# Substitutions in a minibinder against a Eucarida globin

A threonine touched by both binder helices lay at the centre of the site on the target, a globin domain-containing protein from Eucarida. All structures and effects on binding described here were calculated, and none was measured.

Target sequence: MGALLSVVWGWLAPGTQVGAVTLPEEGSLGPEADVPDKTTGLTLRHRTAIYRTWDLVRPDVKMHGVNFFLAMFEAEPVLQTRFKGFAGKTKDELKSNKRLAAHGTTVFMAITSLVDNLEDISVLVELLKSTADNHRQRGVPKEDFELLAPILVKFLRDTLGSAWSPVAEEAWTQAMKVINSVIFSGYEA

Starting 63-residue minibinder: MSKARKEERRLRSLEQLEKFWEEIIEYIEDGEDDDDDDEVDWEDVEYMLDQFRDALKAFLRRA

Predicted structure:
Amino acid sequence: MGALLSVVWGWLAPGTQVGAVTLPEEGSLGPEADVPDKTTGLTLRHRTAIYRTWDLVRPDVKMHGVNFFLAMFEAEPVLQTRFKGFAGKTKDELKSNKRLAAHGTTVFMAITSLVDNLEDISVLVELLKSTADNHRQRGVPKEDFELLAPILVKFLRDTLGSAWSPVAEEAWTQAMKVINSVIFSGYEA
Amino acid sequence: MSKARKEERRLRSLEQLEKFWEEIIEYIEDGEDDDDDDEVDWEDVEYMLDQFRDALKAFLRRA
Repeated sequence: MGALLSVVWGWLAPGTQVGAVTLPEEGSLGPEADVPDKTTGLTLRHRTAIYRTWDLVRPDVKMHGVNFFLAMFEAEPVLQTRFKGFAGKTKDELKSNKRLAAHGTTVFMAITSLVDNLEDISVLVELLKSTADNHRQRGVPKEDFELLAPILVKFLRDTLGSAWSPVAEEAWTQAMKVINSVIFSGYEA
Repeated sequence: MSKARKEERRLRSLEQLEKFWEEIIEYIEDGEDDDDDDEVDWEDVEYMLDQFRDALKAFLRRA
């Protein structure tokens, strides 16, 4: 009886706050958290890991967005050539570049919207179709999204350090597979 | 409690959208300066506005 009241109290206690520390760790969830969504293949455990890791990013999407672009261009220099204002610029020039800050913010806010709607497939598809249309119109080959996915996962792993987990790795890898599947379908429509 | 947490998430999302809008405006306004790289690329502005529109639409559906 006391254990049940302690569980209920933990749910109602003032410790439930906005931020990463207010969500349960994904490892503390029971086995029912491992049922894959029929459409995305993501489980509750996966989504919890995504929410917890992204909650560490969203306080400063500008800084993380800039750092992501720098990591992306270092990992795949061909991607730097896709951006008119960044082609041929050095890392030091890019670090203070206002245009890079604007692009970094834009990309990470787009990811924020995807994370915020991870459980609403109709919104998720609409967002990703718009992403596909925008990039297709700019002449970006769809294969660039295949290059991007492992770079983003590695960036989050490197950036979040001890807050990163094997569940987070699996969750973000699966999420990027779904994201790219929808983007590719948007290129082919 | 659930109502309070839902409101906190909404306020956080609005704050993030405001910061996103401010970054777009800052890019446009700084492009009016005399710096060599200050010319506004209106294709970039269109891209940023499209992403902002999509973020706002998604927020309104979730709210």

Around that threonine, Thr106, binder helix 1 ran past target Arg58, Lys62 and Met109, while helix 2 faced target Arg99, His103 and the stretch from Glu126 to Arg138. Each step made substitutions in the parent, the best binder up to that point.

Step 1. p.Arg61His/p.Arg62Gln changed the end of helix 2, where Arg61 formed a salt bridge with target Glu126 and Arg62 hydrogen-bonded to the backbone of target Asp116. Predicted binding was reduced. His61 rested on target Val123, and Gln62 hydrogen-bonded to target Asn117. Losing positive charge beside two acidic residues may have been the cost, though neither substitution was tested alone.

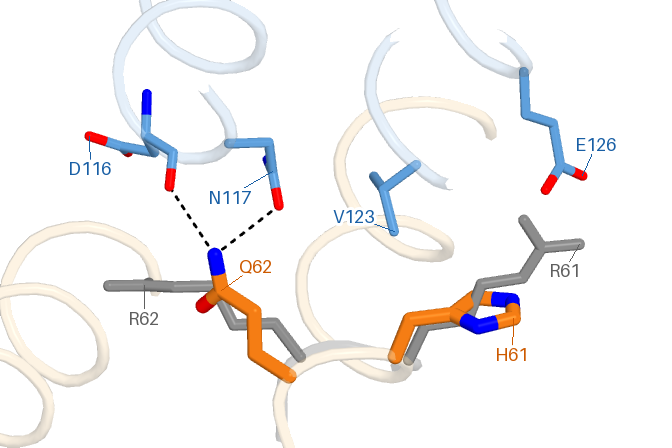
p.Arg61His/p.Arg62Gln, with old side chains in gray, new ones in orange, and target Asp116, Asn117, Val123 and Glu126 in blue. Here and below, any dashes link polar atoms that lie close in one sampled model; the text counts only contacts that most of the models share.

Step 2. In helix 2, p.Asp54Tyr/p.Ala55Glu replaced an aspartate hydrogen-bonded to target Ser130 and an alanine grazing target Ser113. The variant scored below the parent. The binder shifted, with Tyr54 merely packing against target Ser130 and Glu55 meeting target Met109, Ser113 and the Ala110 backbone. The larger side chains possibly crowded this face.

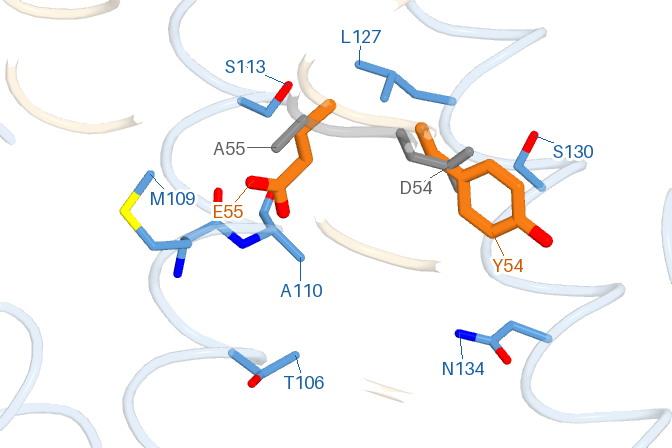
p.Asp54Tyr/p.Ala55Glu beside target Met109, Ala110, Ser113 and Ser130.

Step 3. p.Arg9Tyr/p.Lys57Ala altered a helix 1 arginine that brushed target Leu23 and a helix 2 lysine paired with target Glu126. The calculation disfavored it. Tyr9 only skimmed target Tyr51 and Arg58, and Ala57 made no lasting contact, so a salt bridge seemed to have been given up for little return.

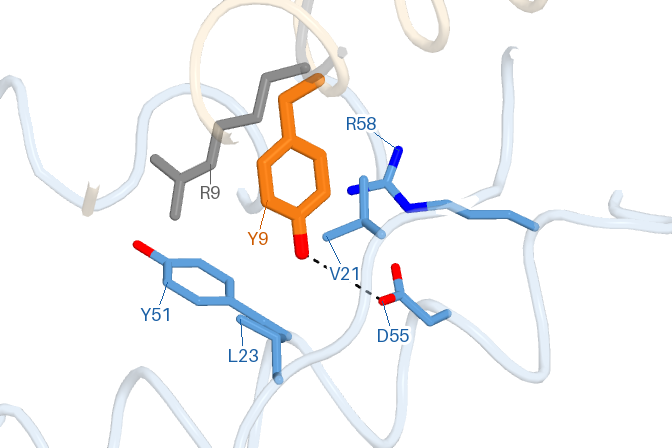
p.Arg9Tyr near target Leu23, Tyr51 and Arg58, with the old binder laid onto the new pose.

Step 4. p.Arg9Lys/p.Glu23Ser changed the same arginine and a helix 1 glutamate that touched target Thr105 and formed a salt bridge with target Lys62. Predicted binding was unchanged, and the parent stayed. Lys9 found no steady partner, and Ser23 kept only the threonine contact, suggesting that this bridge contributed little.

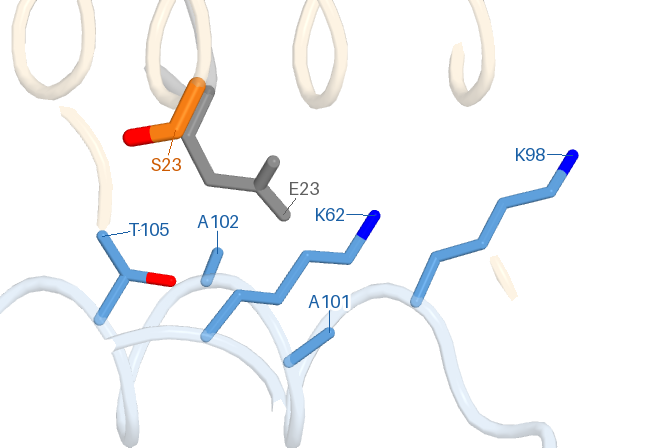
p.Glu23Ser with target Lys62 and Thr105.

Step 5. p.Ala4Glu/p.Gln51Met replaced a helix 1 alanine with no regular contact and a helix 2 glutamine lying against target Thr106. Predicted binding improved, and the variant became the parent. Met51 kept that contact and reached target Asn134 and His135, while binder Tyr47, Asp50 and Asp54 gained polar contacts with target His135, Arg138 and Asn134, respectively. A flexible nonpolar chain plausibly filled this space better, although Glu4, also without a partner, could have contributed.

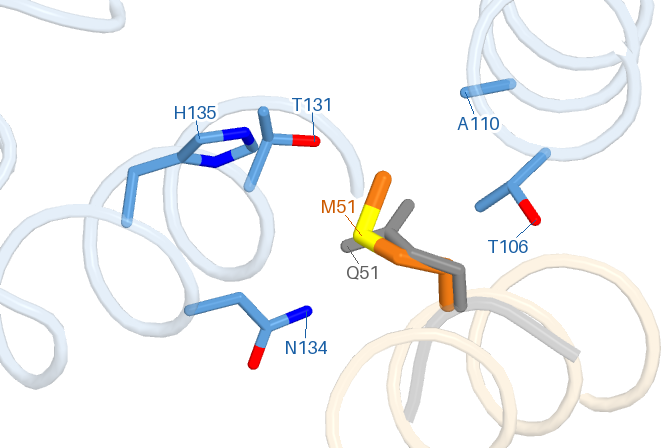
p.Gln51Met among target Thr106, Asn134 and His135.

Step 6. p.Arg62Lys exchanged a helix 2 arginine that, in this parent, formed a salt bridge with target Asp116. The variant scored level with the parent and was not kept. Lys62 hydrogen-bonded to that aspartate's backbone, so either basic side chain appeared to serve.

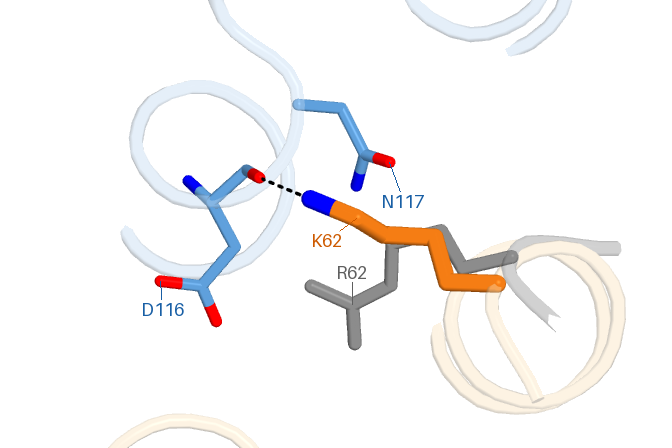
p.Arg62Lys beside target Asp116 and Asn117.

Step 7. p.Arg9Ile replaced a helix 1 arginine that now had no steady target contact. The calculation favored the substitution, and it was carried forward. The binder shifted, Ile9 lay against target Asp116, and binder Arg5 gained packing with target Val21 and a salt bridge with target Asp55. The benefit may have come from reseating the helix as much as from the isoleucine's own contact.

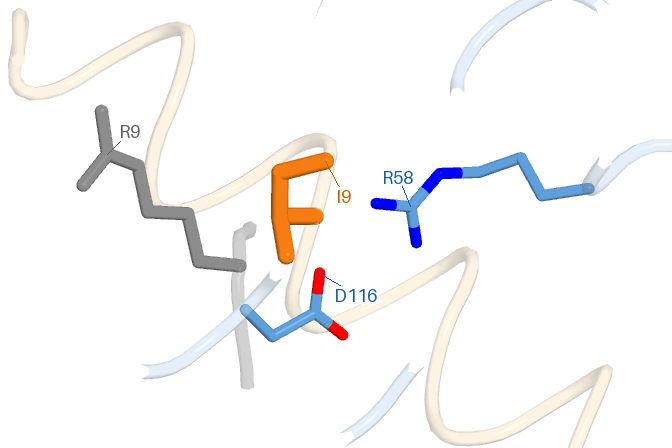
p.Arg9Ile with target Arg58 and Asp116.

Step 8. p.Arg5Phe/p.Asp50Tyr changed a helix 1 arginine contacting target Val21, Leu23 and Asp55, and a helix 2 aspartate paired with target Arg138. Predicted binding was greatly reduced. Phe5 rested on target Leu23 and Tyr51, Tyr50 hardly reached target Asn134, and binder Met51 lost contact with that asparagine. The rings probably could not compensate for the lost salt bridges, but their separate effects were unresolved.

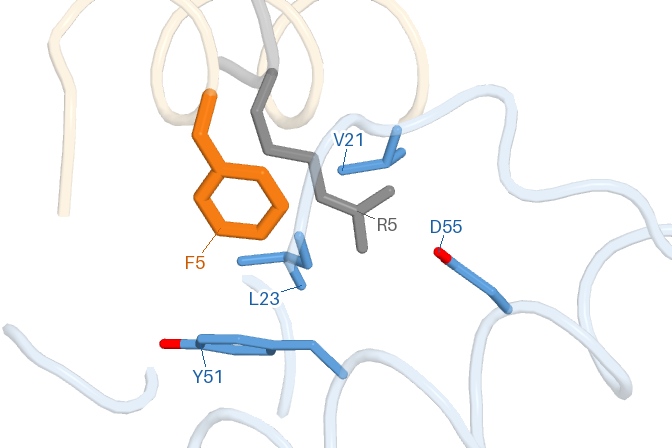
p.Arg5Phe near target Val21, Leu23, Tyr51 and Asp55.

Step 9. In helix 1, p.Gln16Gly/p.Phe20Gln replaced a glutamine that hydrogen-bonded to target Arg58 and touched target Met109, and a phenylalanine covering target Thr105, Thr106 and Met109. The variant scored above the parent and succeeded it. Gln20 kept the ring's contacts and added a hydrogen bond to target Thr106. Gly16 only grazed target Met109, while binder Ile9 and Ser13 engaged target Arg58. Less bulk at position 16, a polar partner for the threonine, or both could explain the gain.

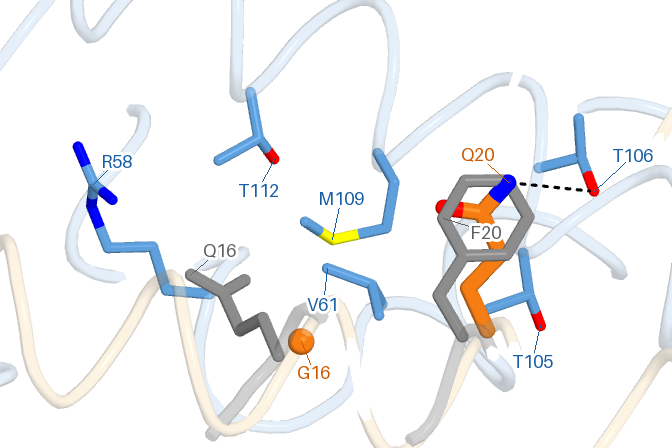
p.Gln16Gly/p.Phe20Gln with target Arg58, Thr105, Thr106 and Met109.

Step 10. p.Gly16Trp/p.Asp54Gln changed that glycine near target Met109 and the helix 2 aspartate hydrogen-bonded to target Ser130 and Asn134. The pair was predicted to diminish binding sharply. Trp16 pressed against target Met109 and Thr112, and Gln54 hydrogen-bonded to target Thr131. The binder moved, and its Ile9 and Ser13 lost contact with target Arg58. The bulky indole may have wedged helix 1 away, though losing the aspartate could also have mattered.

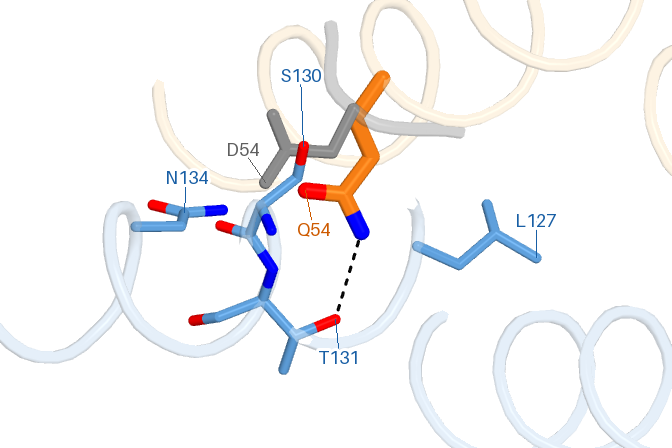
p.Asp54Gln beside target Ser130, Thr131 and Asn134.

Step 11. p.Met1Leu/p.Ile9Arg altered the binder's unengaged first residue and the isoleucine resting on target Arg58. Predicted binding was unchanged, so the parent remained. Leu1 stayed free, while Arg9 touched target Tyr51 and took over the salt bridge to target Asp55 from binder Arg5. That trade, with like charge close to target Arg58, may have left no net effect. Isoleucine's earlier advantage apparently depended on the surrounding sequence.

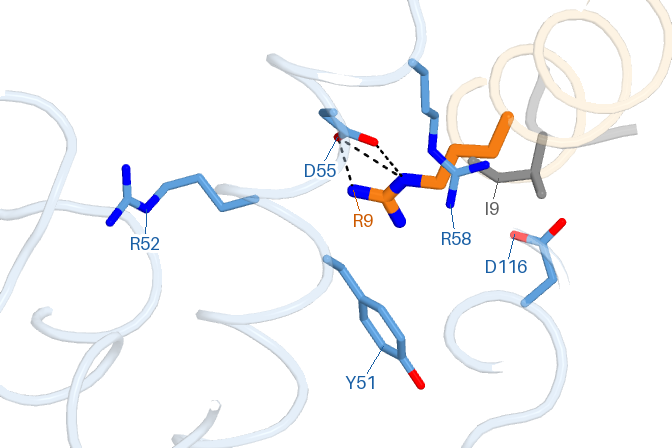
p.Ile9Arg among target Tyr51, Asp55 and Arg58.

Step 12. p.Arg5Tyr/p.Met48Leu replaced the arginine contacting target Val21, Leu23 and Asp55, and a helix 2 methionine lying on target Ala102, His103 and Thr106. The calculation showed no clear preference, and the parent was retained. Leu48 kept the methionine's contacts. Tyr5 lay along target Val21 to Leu23 and hydrogen-bonded to target Asp55, perhaps standing in for the salt bridge as phenylalanine could not.

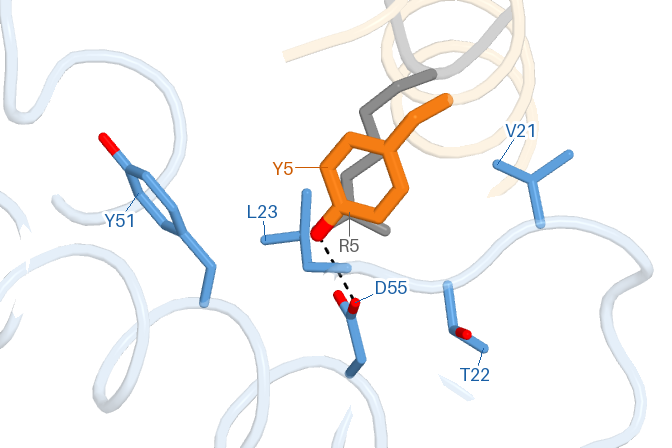
p.Arg5Tyr with target Val21, Thr22, Leu23 and Asp55.

Step 13. p.Ile9Arg/p.Tyr47Phe changed the isoleucine on target Arg58 and a helix 2 tyrosine set against target His103, His135 and Arg138, hydrogen-bonded to the second histidine. The variant scored about the same as the parent and was set aside. Arg9 again paired with target Asp55. Phe47 kept the ring's packing and added target Asn134, suggesting that the hydroxyl was dispensable.

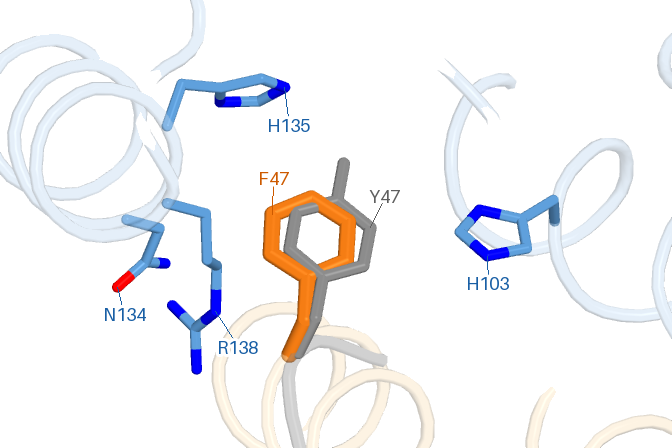
p.Tyr47Phe among target His103, Asn134, His135 and Arg138.

Step 14. p.Met1Leu alone changed the binder's first residue, which had no lasting target contact. Predicted binding stayed level, and the substitution was dropped. Leu1 was equally unengaged, which probably explained the lack of effect.

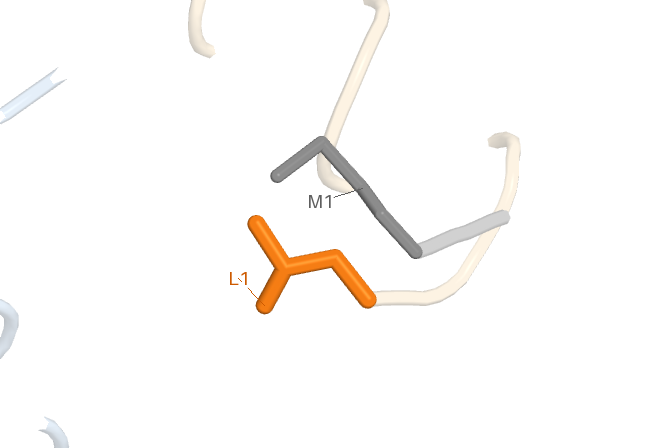
p.Met1Leu, with no target residue near enough to be drawn.

Step 15. p.Gln20His/p.Asp44Glu replaced the glutamine hydrogen-bonded to target Thr106 and a helix 2 aspartate that paired with target Arg99 and hydrogen-bonded to target His103. The pair was neither favored nor disfavored by the calculation, leaving the parent in place. His20 and Glu44 reproduced those polar contacts, so bonding ability seemed to matter more than exact shape.

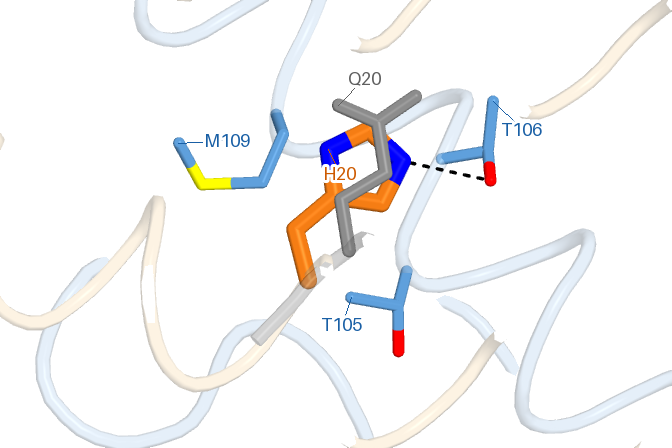
p.Gln20His beside target Thr105, Thr106 and Met109.

Step 16. In helix 2, p.Asp44Glu/p.Glu46Gln changed the same aspartate at target Arg99 and His103, and a glutamate that just reached target Arg138. Predicted binding was unchanged, and neither substitution was kept. Glu44 preserved the salt bridge and hydrogen bond, while Gln46 remained peripheral, where its charge presumably counted for little.

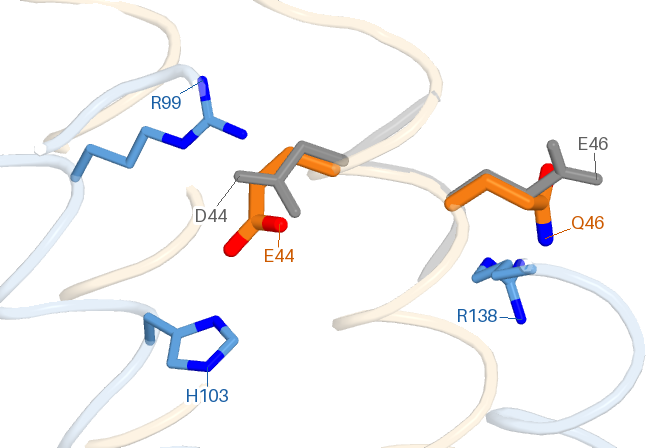
p.Asp44Glu/p.Glu46Gln with target Arg99, His103 and Arg138.

The best design overall came from step 9 and carried p.Ala4Glu/p.Arg9Ile/p.Gln16Gly/p.Phe20Gln/p.Gln51Met. It scored far above the starting design, and its interface was predicted with confidence.

Final sequence: MSKERKEEIRLRSLEGLEKQWEEIIEYIEDGEDDDDDDEVDWEDVEYMLDMFRDALKAFLRRA

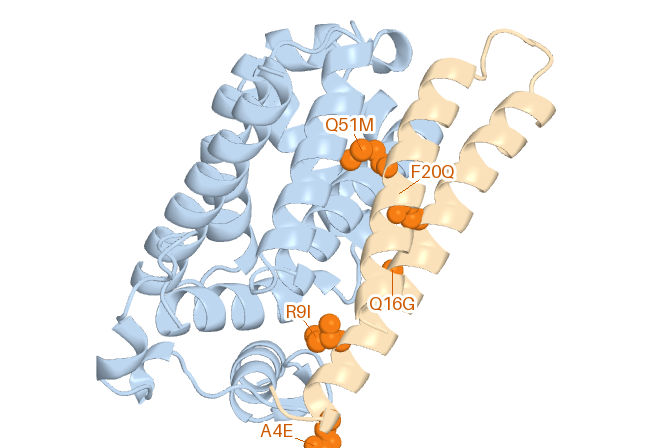
The final complex, with the target in pale blue, the binder in pale orange and side chains that differ from the start as orange spheres.

At the centre of the site, around target Thr106, the predictions favored methionine at binder position 51 and a hydrogen-bonding glutamine or histidine at 20 together with glycine at 16, although each was tested only in a pair. Beside target His103, they accepted tyrosine or phenylalanine at binder position 47 and methionine or leucine at 48. Isoleucine was favored at 9, though arginine matched it once positions 16 and 20 had changed.

At the rim, the favored designs offered complementary polar groups: acidic residues at 44 and 50 for target Arg99 and Arg138, aspartate at 54 for target Ser130 and Asn134, basic residues at 61 and 62 for target Glu126 and Asp116, and arginine or tyrosine at 5 for target Asp55. The predictions argued against combinations that added bulk at binder positions 16, 54 and 55, removed both positive charges at 61 and 62, or traded salt bridges for side chains that made no polar contact in return.